# Mutations in a minibinder designed against MotB

The target was the flagellar motor protein MotB from Bacteroidota.

Target sequence: MQDTKLLFFFFLTGSMFTLQAQKMNAPSSQADKPIDIIKVYEMVVAEGYESSQIFETLATENFYLSNFEEAKKWFEKLFALNPNPEPLAYYRYAKSLEALKDLEKANQYLALYNSKLNK

Starting binder sequence: SRVMELVMLLLEQIMENSDPEARKIRMWILRDIKRILKEHKRRRAAGEVEDDEEAEEEAEELLEEAEELEEQQ

Computed backbone of the complex, before any changes:
């Protein structure tokens, strides 16, 4: 159920931001700033800790925020590290390329996505 | 170390989120954290990063606690 996983990912990201905003409103001596999961993963990567799962997380989150240039960047890093990613990664990459007007490459990756579905 | 502080921030956020519909995503993030910790331990043993064994152990304890909470649900 790839659509279900996507929905849960989207809800978790939004829910964590909302929960952090609630916590920041608590009466404390100094309210902590909300934690930006994308920023934390980017800092982890900047420290040299990489995995295909981290790249997929960054790519997917940026995709759903409509940050298509960033999503494209992280999908490309994912593919360089993991040549057999989840098929939805190809779909989201293709849609990111489509939003960036690279339609020839987008169509290539949509075809690749469809080929993975029939397996 | 800075990466251990980042890991513990992620774990705290996950442990404070109990939404049953978000369980699969929390497990996804926990797997990311396990990979980060495994790589950090490897780098520390090789002398490639600062010797922050105490912070690493604290992060590993939080990870075990977070995993236990998810298994109870």
């Amino acid at each position: 159920m790839q659509d279900t996983k996507l929905l849960f990912f989207f809800f978790l990201t939004g829910s964590m931001f909302t929960l952090q905003a609630q916590k920041m409103n608590a009466p404390s001596s100094q309210a902590d700033k909300p934690i930006d999961i994308i920023k934390v993963y980017e800092m982890v990567v900047a420290e040299g800790y990489e995995s295909s799962q981290i790249f997929e997380t960054l790519a997917t989150e940026n995709f759903y925020l409509s940050n298509f240039e960033e999503a494209k960047k992280w999908f490309e890093k994912l593919f360089a590290l993991n040549p057999n990613p989840e098929p939805l990664a190809y779909y989201r990459y293709a849609k990111s390329l489509e939003a960036l007007k690279d339609l020839e490459k987008a169509n290539q990756y949509l075809a690749l996505y469809n080929s993975k579905l029939n397996k | 170390s800075r990466v251990m502080e980042l890991v513990m921030l992620l774990l705290e956020q996950i442990m404070e989120n109990s939404d049953p519909e978000a369980r699969k995503i929390r497990m996804w993030i926990l797997r990311d954290i396990k990979r980060i910790l495994k790589e950090h331990k490897r780098r520390r043993a090789a002398g490639e990063v600062e010797d922050d064994e105490e912070a690493e152990e604290e992060a590993e304890e939080l990870l075990e606690e977070a995993e236990e909470l998810e298994e109870q649900q």

Every structure and binding outcome described here was predicted by computation, and none was measured.

Design 1. Three mutations in the starting binder, Gln13 to Leu, Glu16 to Arg and Arg26 to Gly, gave a large predicted loss. Gln13, in the first helix, had rested against target Ile35, while the other two residues had no steady partner on the target. The variant could not be placed reliably on MotB. A glycine may have destabilized the second helix, but the effects of the three mutations could not be separated.

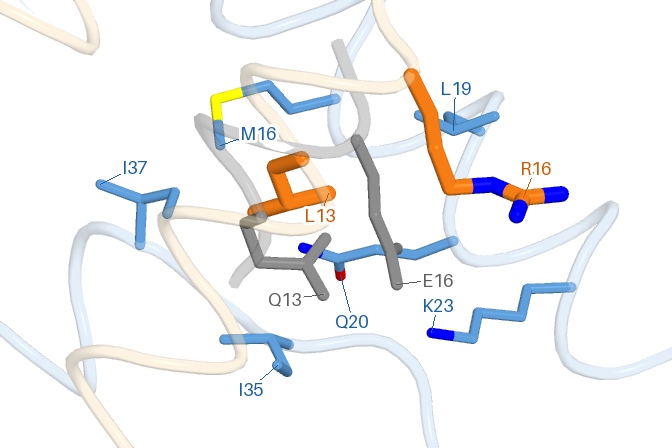
Gln13 to Leu and Glu16 to Arg, overlaid on the parent's pose near target Leu19, Lys23, Ile35 and Ile37, with old side chains gray, new ones orange and target residues blue. Here and below, any dashes link polar atoms that lie close in one sampled model; the discussion ignores those that don't recur across predictions.

Design 2. Changing binder Arg43 to Tyr was computed to be strongly unfavorable. From the second helix, the arginine had hydrogen-bonded to the backbone of target Gly48 and lain against target Tyr49. With tyrosine, no well-defined complex emerged. A long, flexible side chain tipped with hydrogen-bond donors can probably reach this loop's backbone in a way that a rigid ring cannot.

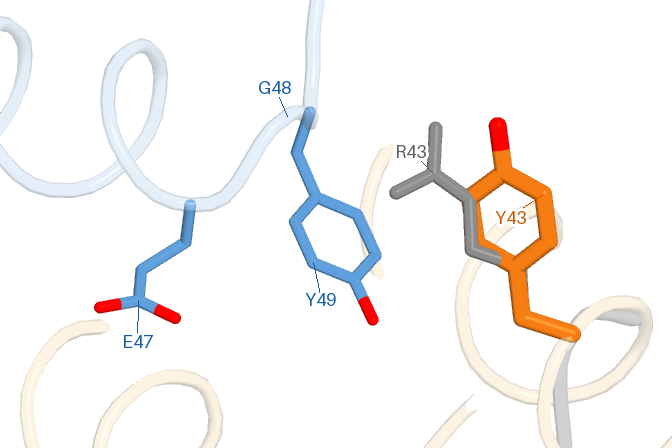
Arg43 to Tyr, superimposed on the parent's pose beside target Glu47, Gly48 and Tyr49.

Design 3. With the mutation of binder Arg35 to Glu, predicted affinity rose sharply, and this variant became the parent sequence. The second-helix residue gave up its hydrogen bond to target Gln53 but still touched it. Binder Asn17 and Ala22 gained contacts with target Phe11, and binder Asp32 lost one with target Ile54. These small changes did not obviously account for so large a gain. Charge may have contributed, since this stretch of the target carries Glu47, Glu50 and Glu56, yet simple attraction would have favored the arginine, so the cause remained open.

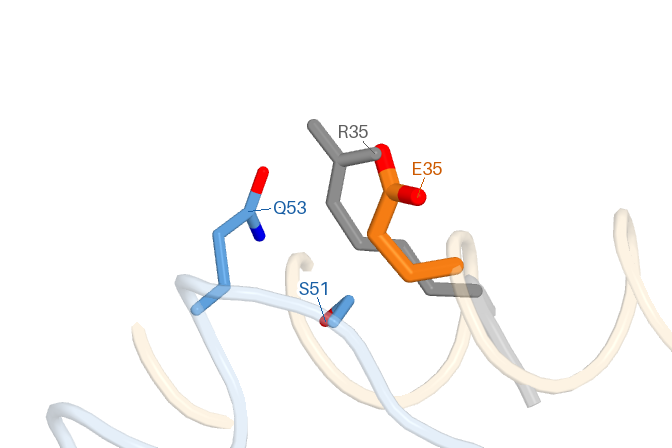
Arg35 to Glu, with target Ser51 and Gln53.

Design 4. The modelled interaction got weaker on changing binder Arg2 to Trp. The arginine, near the start of the first helix, had formed a salt bridge with target Glu47. Tryptophan hydrogen-bonded to that glutamate and leaned on both it and target Met43, but the binder shifted. Its Leu6 lost touch with target Val40 and Val44, and its Leu10 with target Tyr41. The bulky ring appeared to gain local contacts at the expense of packing farther along the helix.

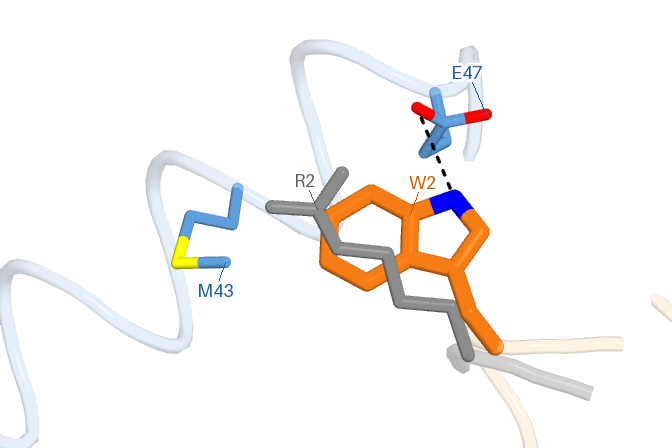
Arg2 to Trp, with target Met43 and Glu47.

Design 5. Mutating binder Glu39 to Met produced a predicted gain, and the change was carried forward. Glutamate had touched only target Tyr49, whereas methionine extended from the second helix across Tyr49, Glu50 and Ser51. A flexible, uncharged side chain plausibly suited this loop better than a carboxylate close to Glu50. Elsewhere, binder Arg31 gained a backbone hydrogen bond to target Gln53, and binder Asp32 and Glu35 made contact with target Ile54 and Ser51, respectively. Binder Arg43 now bonded to the target backbone at Glu47 instead of Gly48.

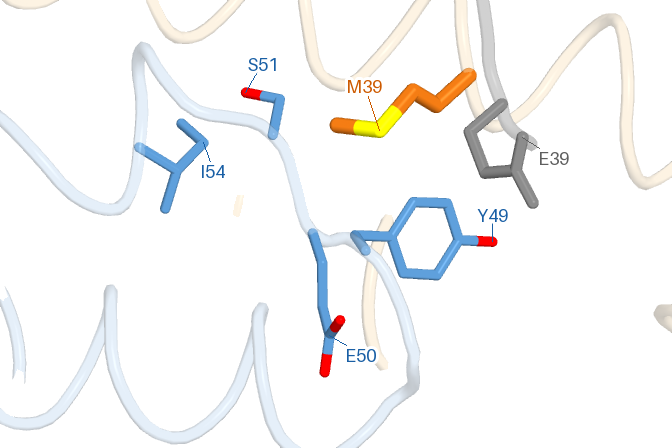
Glu39 to Met, with target Tyr49, Glu50, Ser51 and Ile54.

Design 6. Together, the binder mutations Arg2 to Met, Ile29 to Gln and Arg43 to Glu were expected to hurt badly. The binder adopted a different pose, in which positions 2 and 43, both formerly engaged with target Glu47, had no lasting contacts. Position 29 left target Phe11 for Phe63 and Tyr64 and hydrogen-bonded to Ser66. Removing two positive charges and adding a negative one near Glu47 was a plausible cause, though no mutation was isolated.

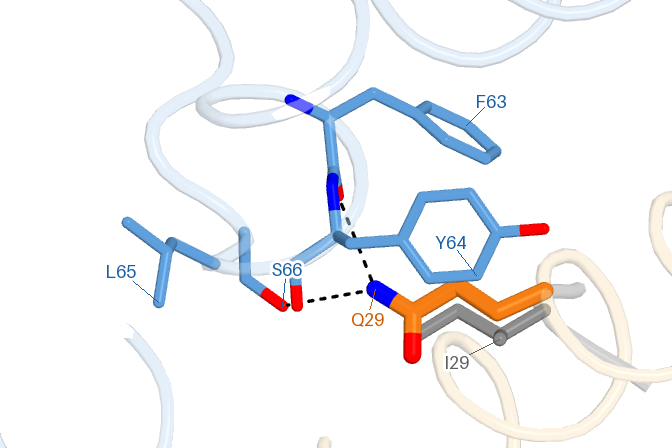
Ile29 to Gln, with the parent binder laid onto the new pose near target Phe63, Tyr64 and Ser66.

Design 7. Predicted affinity fell steeply with Ile29 to Trp, Arg31 to His and Asp32 to Gln, all in the binder's second helix. Asp32 had hydrogen-bonded to target Tyr41, Gln53 and Thr57, but in the rearranged complex Gln32 merely lay against target Tyr49. Binder position 31 lost its hold on target Gln53, and position 29 moved from target Phe11 to Ile35 and Val40. Loss of the aspartate's network may have mattered, although the other mutations could also have contributed.

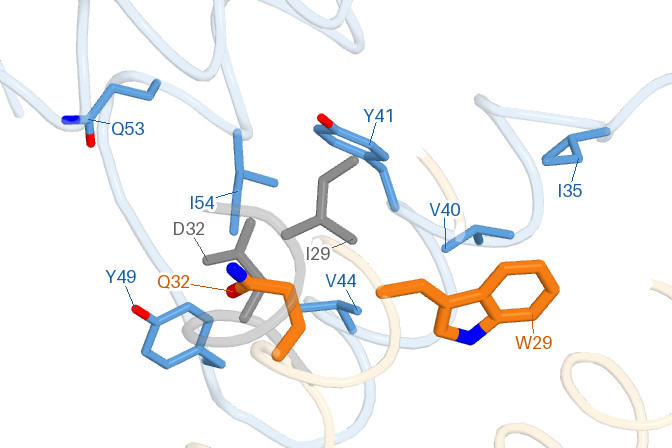
Asp32 to Gln and Ile29 to Trp, with target Ile35, Val40, Tyr41, Tyr49 and Gln53.

Design 8. The binder mutations Val3 to Ile, Glu16 to Asp and Val49 to Ala left predicted affinity essentially unchanged, and the parent sequence was retained. Isoleucine sat against target Val44 and Tyr49 just as valine had, suggesting room for an extra carbon but little reward for it. Position 16 still lacked a steady contact, and the binder's own residue 49, in a loop, only grazed target Tyr49 in either form.

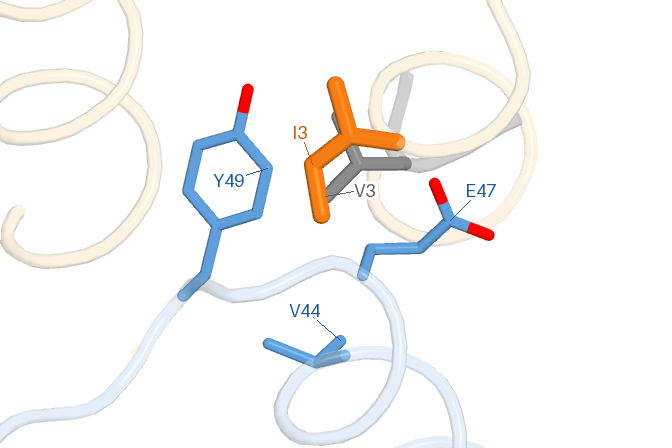
Val3 to Ile, with target Val44, Glu47 and Tyr49.

Design 9. Shortening binder Leu6 to Ala was computed to be about neutral, and the mutation was not kept. Leucine had covered target Val40, Met43 and Val44, while alanine only brushed the first two. Neighbors in the first helix exchanged partners, with Arg2 moving from target Glu47 to Met43 and Leu10 from target Tyr41 to Ile35. Despite its place on a hydrophobic patch, the leucine seemed dispensable.

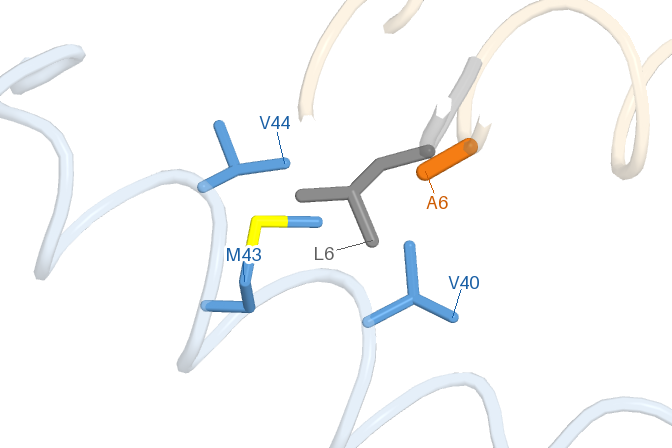
Leu6 to Ala, with target Val40, Met43 and Val44.

Design 10. A large predicted loss followed the single binder mutation Asp32 to Ala. The aspartate had made hydrogen bonds to target Tyr41, Gln53 and Thr57 while nestling against Tyr41 and Ile54. A methyl group cannot accept such bonds, and the variant had no dependable binding mode. This pointed to the carboxylate as an anchor of the interface.

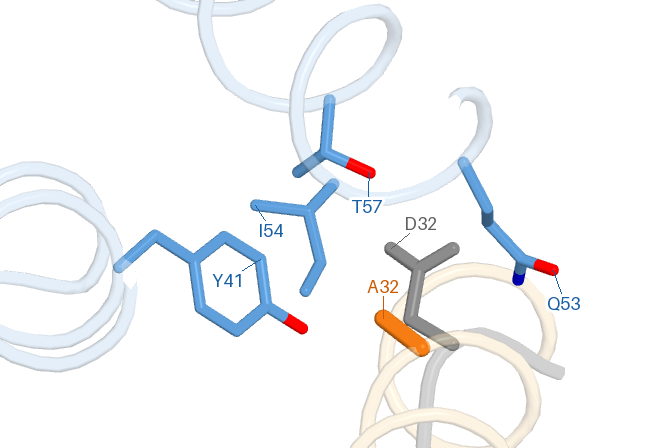
Asp32 to Ala, with target Tyr41, Gln53, Ile54 and Thr57.

Design 11. Changing binder Asp32 to His made the modelled interaction much weaker. Although histidine can form hydrogen bonds, no convincing complex replaced the one built around target Tyr41, Gln53 and Thr57. Polarity alone was apparently insufficient. The two hydroxyl groups and the amide of this site seemed to prefer a compact, negatively charged acceptor to a larger, mostly neutral ring.

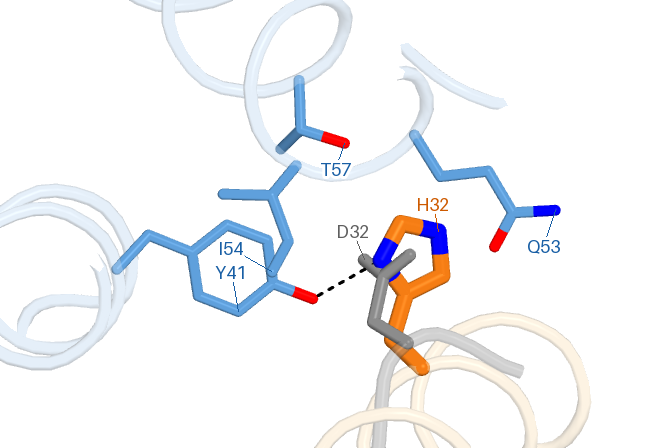
Asp32 to His, with target Tyr41, Gln53, Ile54 and Thr57.

Design 12. Combining Val3 to Trp, Arg43 to Asn and Val49 to Ser in the binder was computed to be highly unfavorable. Val3 had fitted against target Val44 and Tyr49, Arg43 had reached the backbone of target Glu47, and Val49 had made only glancing contact. The variant's position on the target was uncertain. Tryptophan may have been too large or asparagine too short, but this design could not distinguish between the possibilities.

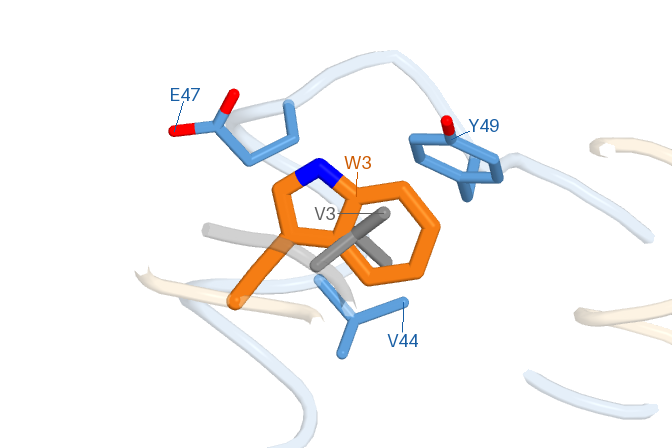
Val3 to Trp, overlaid on the parent's pose with target Val44, Glu47 and Tyr49.

Design 13. With Gln13 to Ile, Met39 to Tyr and His40 to Leu in the binder, predicted affinity fell far below that of the parent sequence. Gln13 had touched target Ile35, Met39 had spanned target Tyr49 to Ser51, and His40 had both pressed against and hydrogen-bonded to Tyr49. No reliable pose remained. Leucine's side chain could not supply that bond, and tyrosine might have crowded the loop, although neither explanation was tested separately.

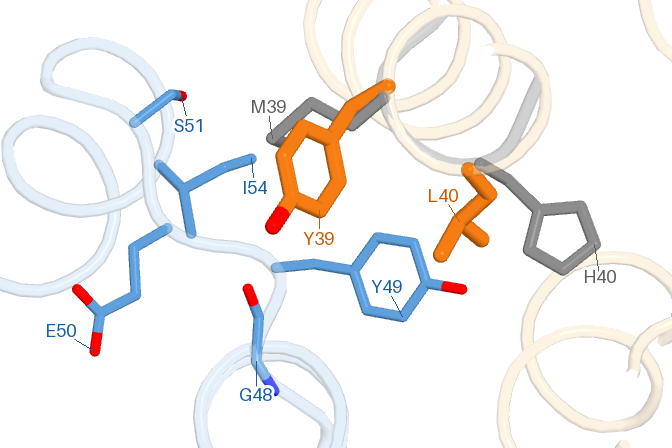
Met39 to Tyr and His40 to Leu, superimposed on the parent's pose near target Tyr49, Glu50 and Ser51.

Design 14. The binder mutations Leu6 to Glu, Lys24 to Phe and Trp28 to Gln made the modelled interaction stronger, and all three entered the parent sequence. Of leucine's three target partners, Glu6 kept only Met43. Position 24 had no steady contact before or after. Trp28 had lain against target Phe8 and hydrogen-bonded to Thr57, whereas Gln28 scarcely reached Thr57. The binder shifted, bringing its Arg2, Val3 and Ile29 against target Met43, Glu47 and Ile37, respectively. Because two mutated sites lost contacts and none gained any, the benefit may have come from this reseating, and it could not be assigned to one mutation.

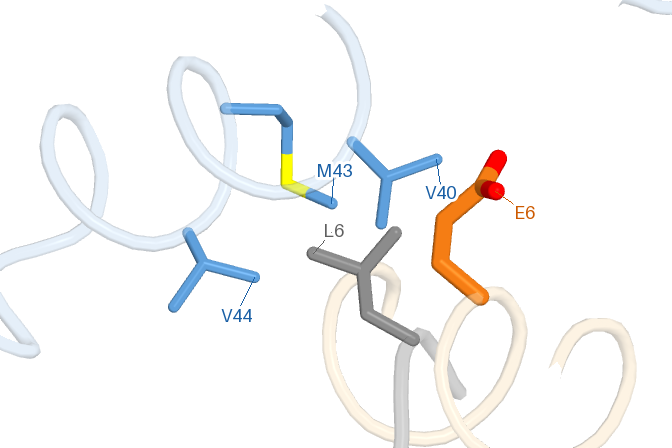
Leu6 to Glu, with target Val40, Met43 and Val44.

Design 15. Mutating binder Arg26 to Leu was expected to hurt severely. This second-helix arginine had no persistent contact with the target, yet the variant could not be positioned with confidence, so the contacts did not explain the result. An effect on the binder's own fold or surface charge was possible, and would also fit design 1, which placed glycine here.

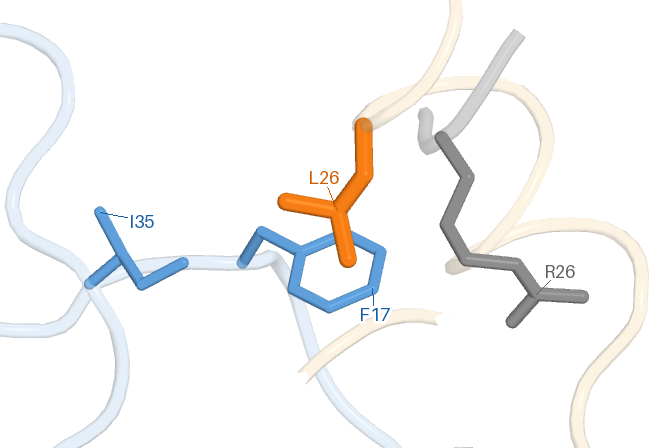
Arg26 to Leu, laid onto the parent's pose with target Phe17 and Ile35.

Design 16. Changing binder Glu6 to Val brought a predicted loss. Valine kept the contact with target Met43 and added one with Val40, but the binder shifted and its Asp32 no longer touched target Ile54. As the similar results for leucine and alanine had suggested, extra hydrophobic contact here seemed to be worth little, and it may have disturbed the seating of the second helix.

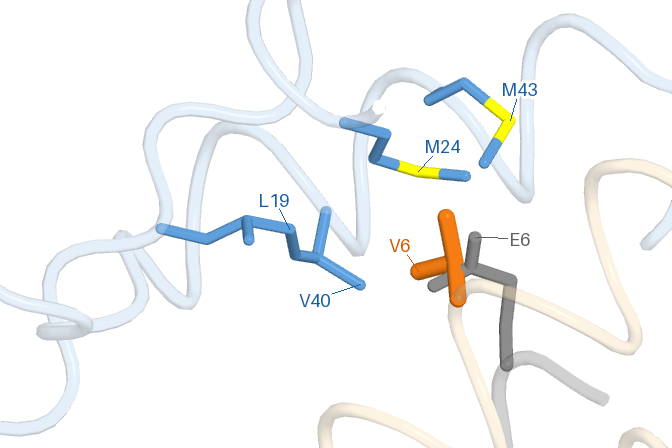
Glu6 to Val, with target Leu19, Met24, Val40 and Met43.

Design 14 was the best overall, with a confidently modelled interface and a large predicted gain over the starting binder. It carried Leu6 to Glu, Lys24 to Phe, Trp28 to Gln, Arg35 to Glu and Glu39 to Met.

Final binder sequence: SRVMEEVMLLLEQIMENSDPEARFIRMQILRDIKEILKMHKRRRAAGEVEDDEEAEEEAEELLEEAEELEEQQ

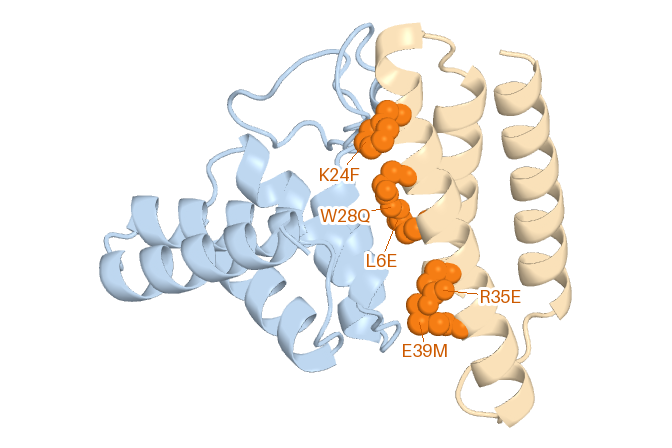
The final complex, with the target pale blue, the binder pale orange and the side chains that differ from the start shown as orange spheres.

The predictions favored a binder that held MotB mainly through its second helix. The clearest preference was for aspartate at position 32, bonding to target Tyr41, Gln53 and Thr57. Around target Tyr49, the favored arrangement had a flexible, uncharged methionine at 39 and an arginine at 43 long enough to reach the target backbone. Hydrogen bonding by His40 and hydrophobic packing by Ile36 completed this face, although neither was tested alone. Glutamate was strongly preferred to arginine at 35, and arginine to leucine at 26, for reasons the contacts left unclear.

On the binder's first helix, the predictions favored arginine over tryptophan at 2, accepted valine or isoleucine at 3, and preferred glutamate to valine at 6. They argued against replacing Asp32, Arg43 or Arg26, against bulky rings at the start of the first helix, and against adding local hydrophobic contacts at the cost of packing elsewhere.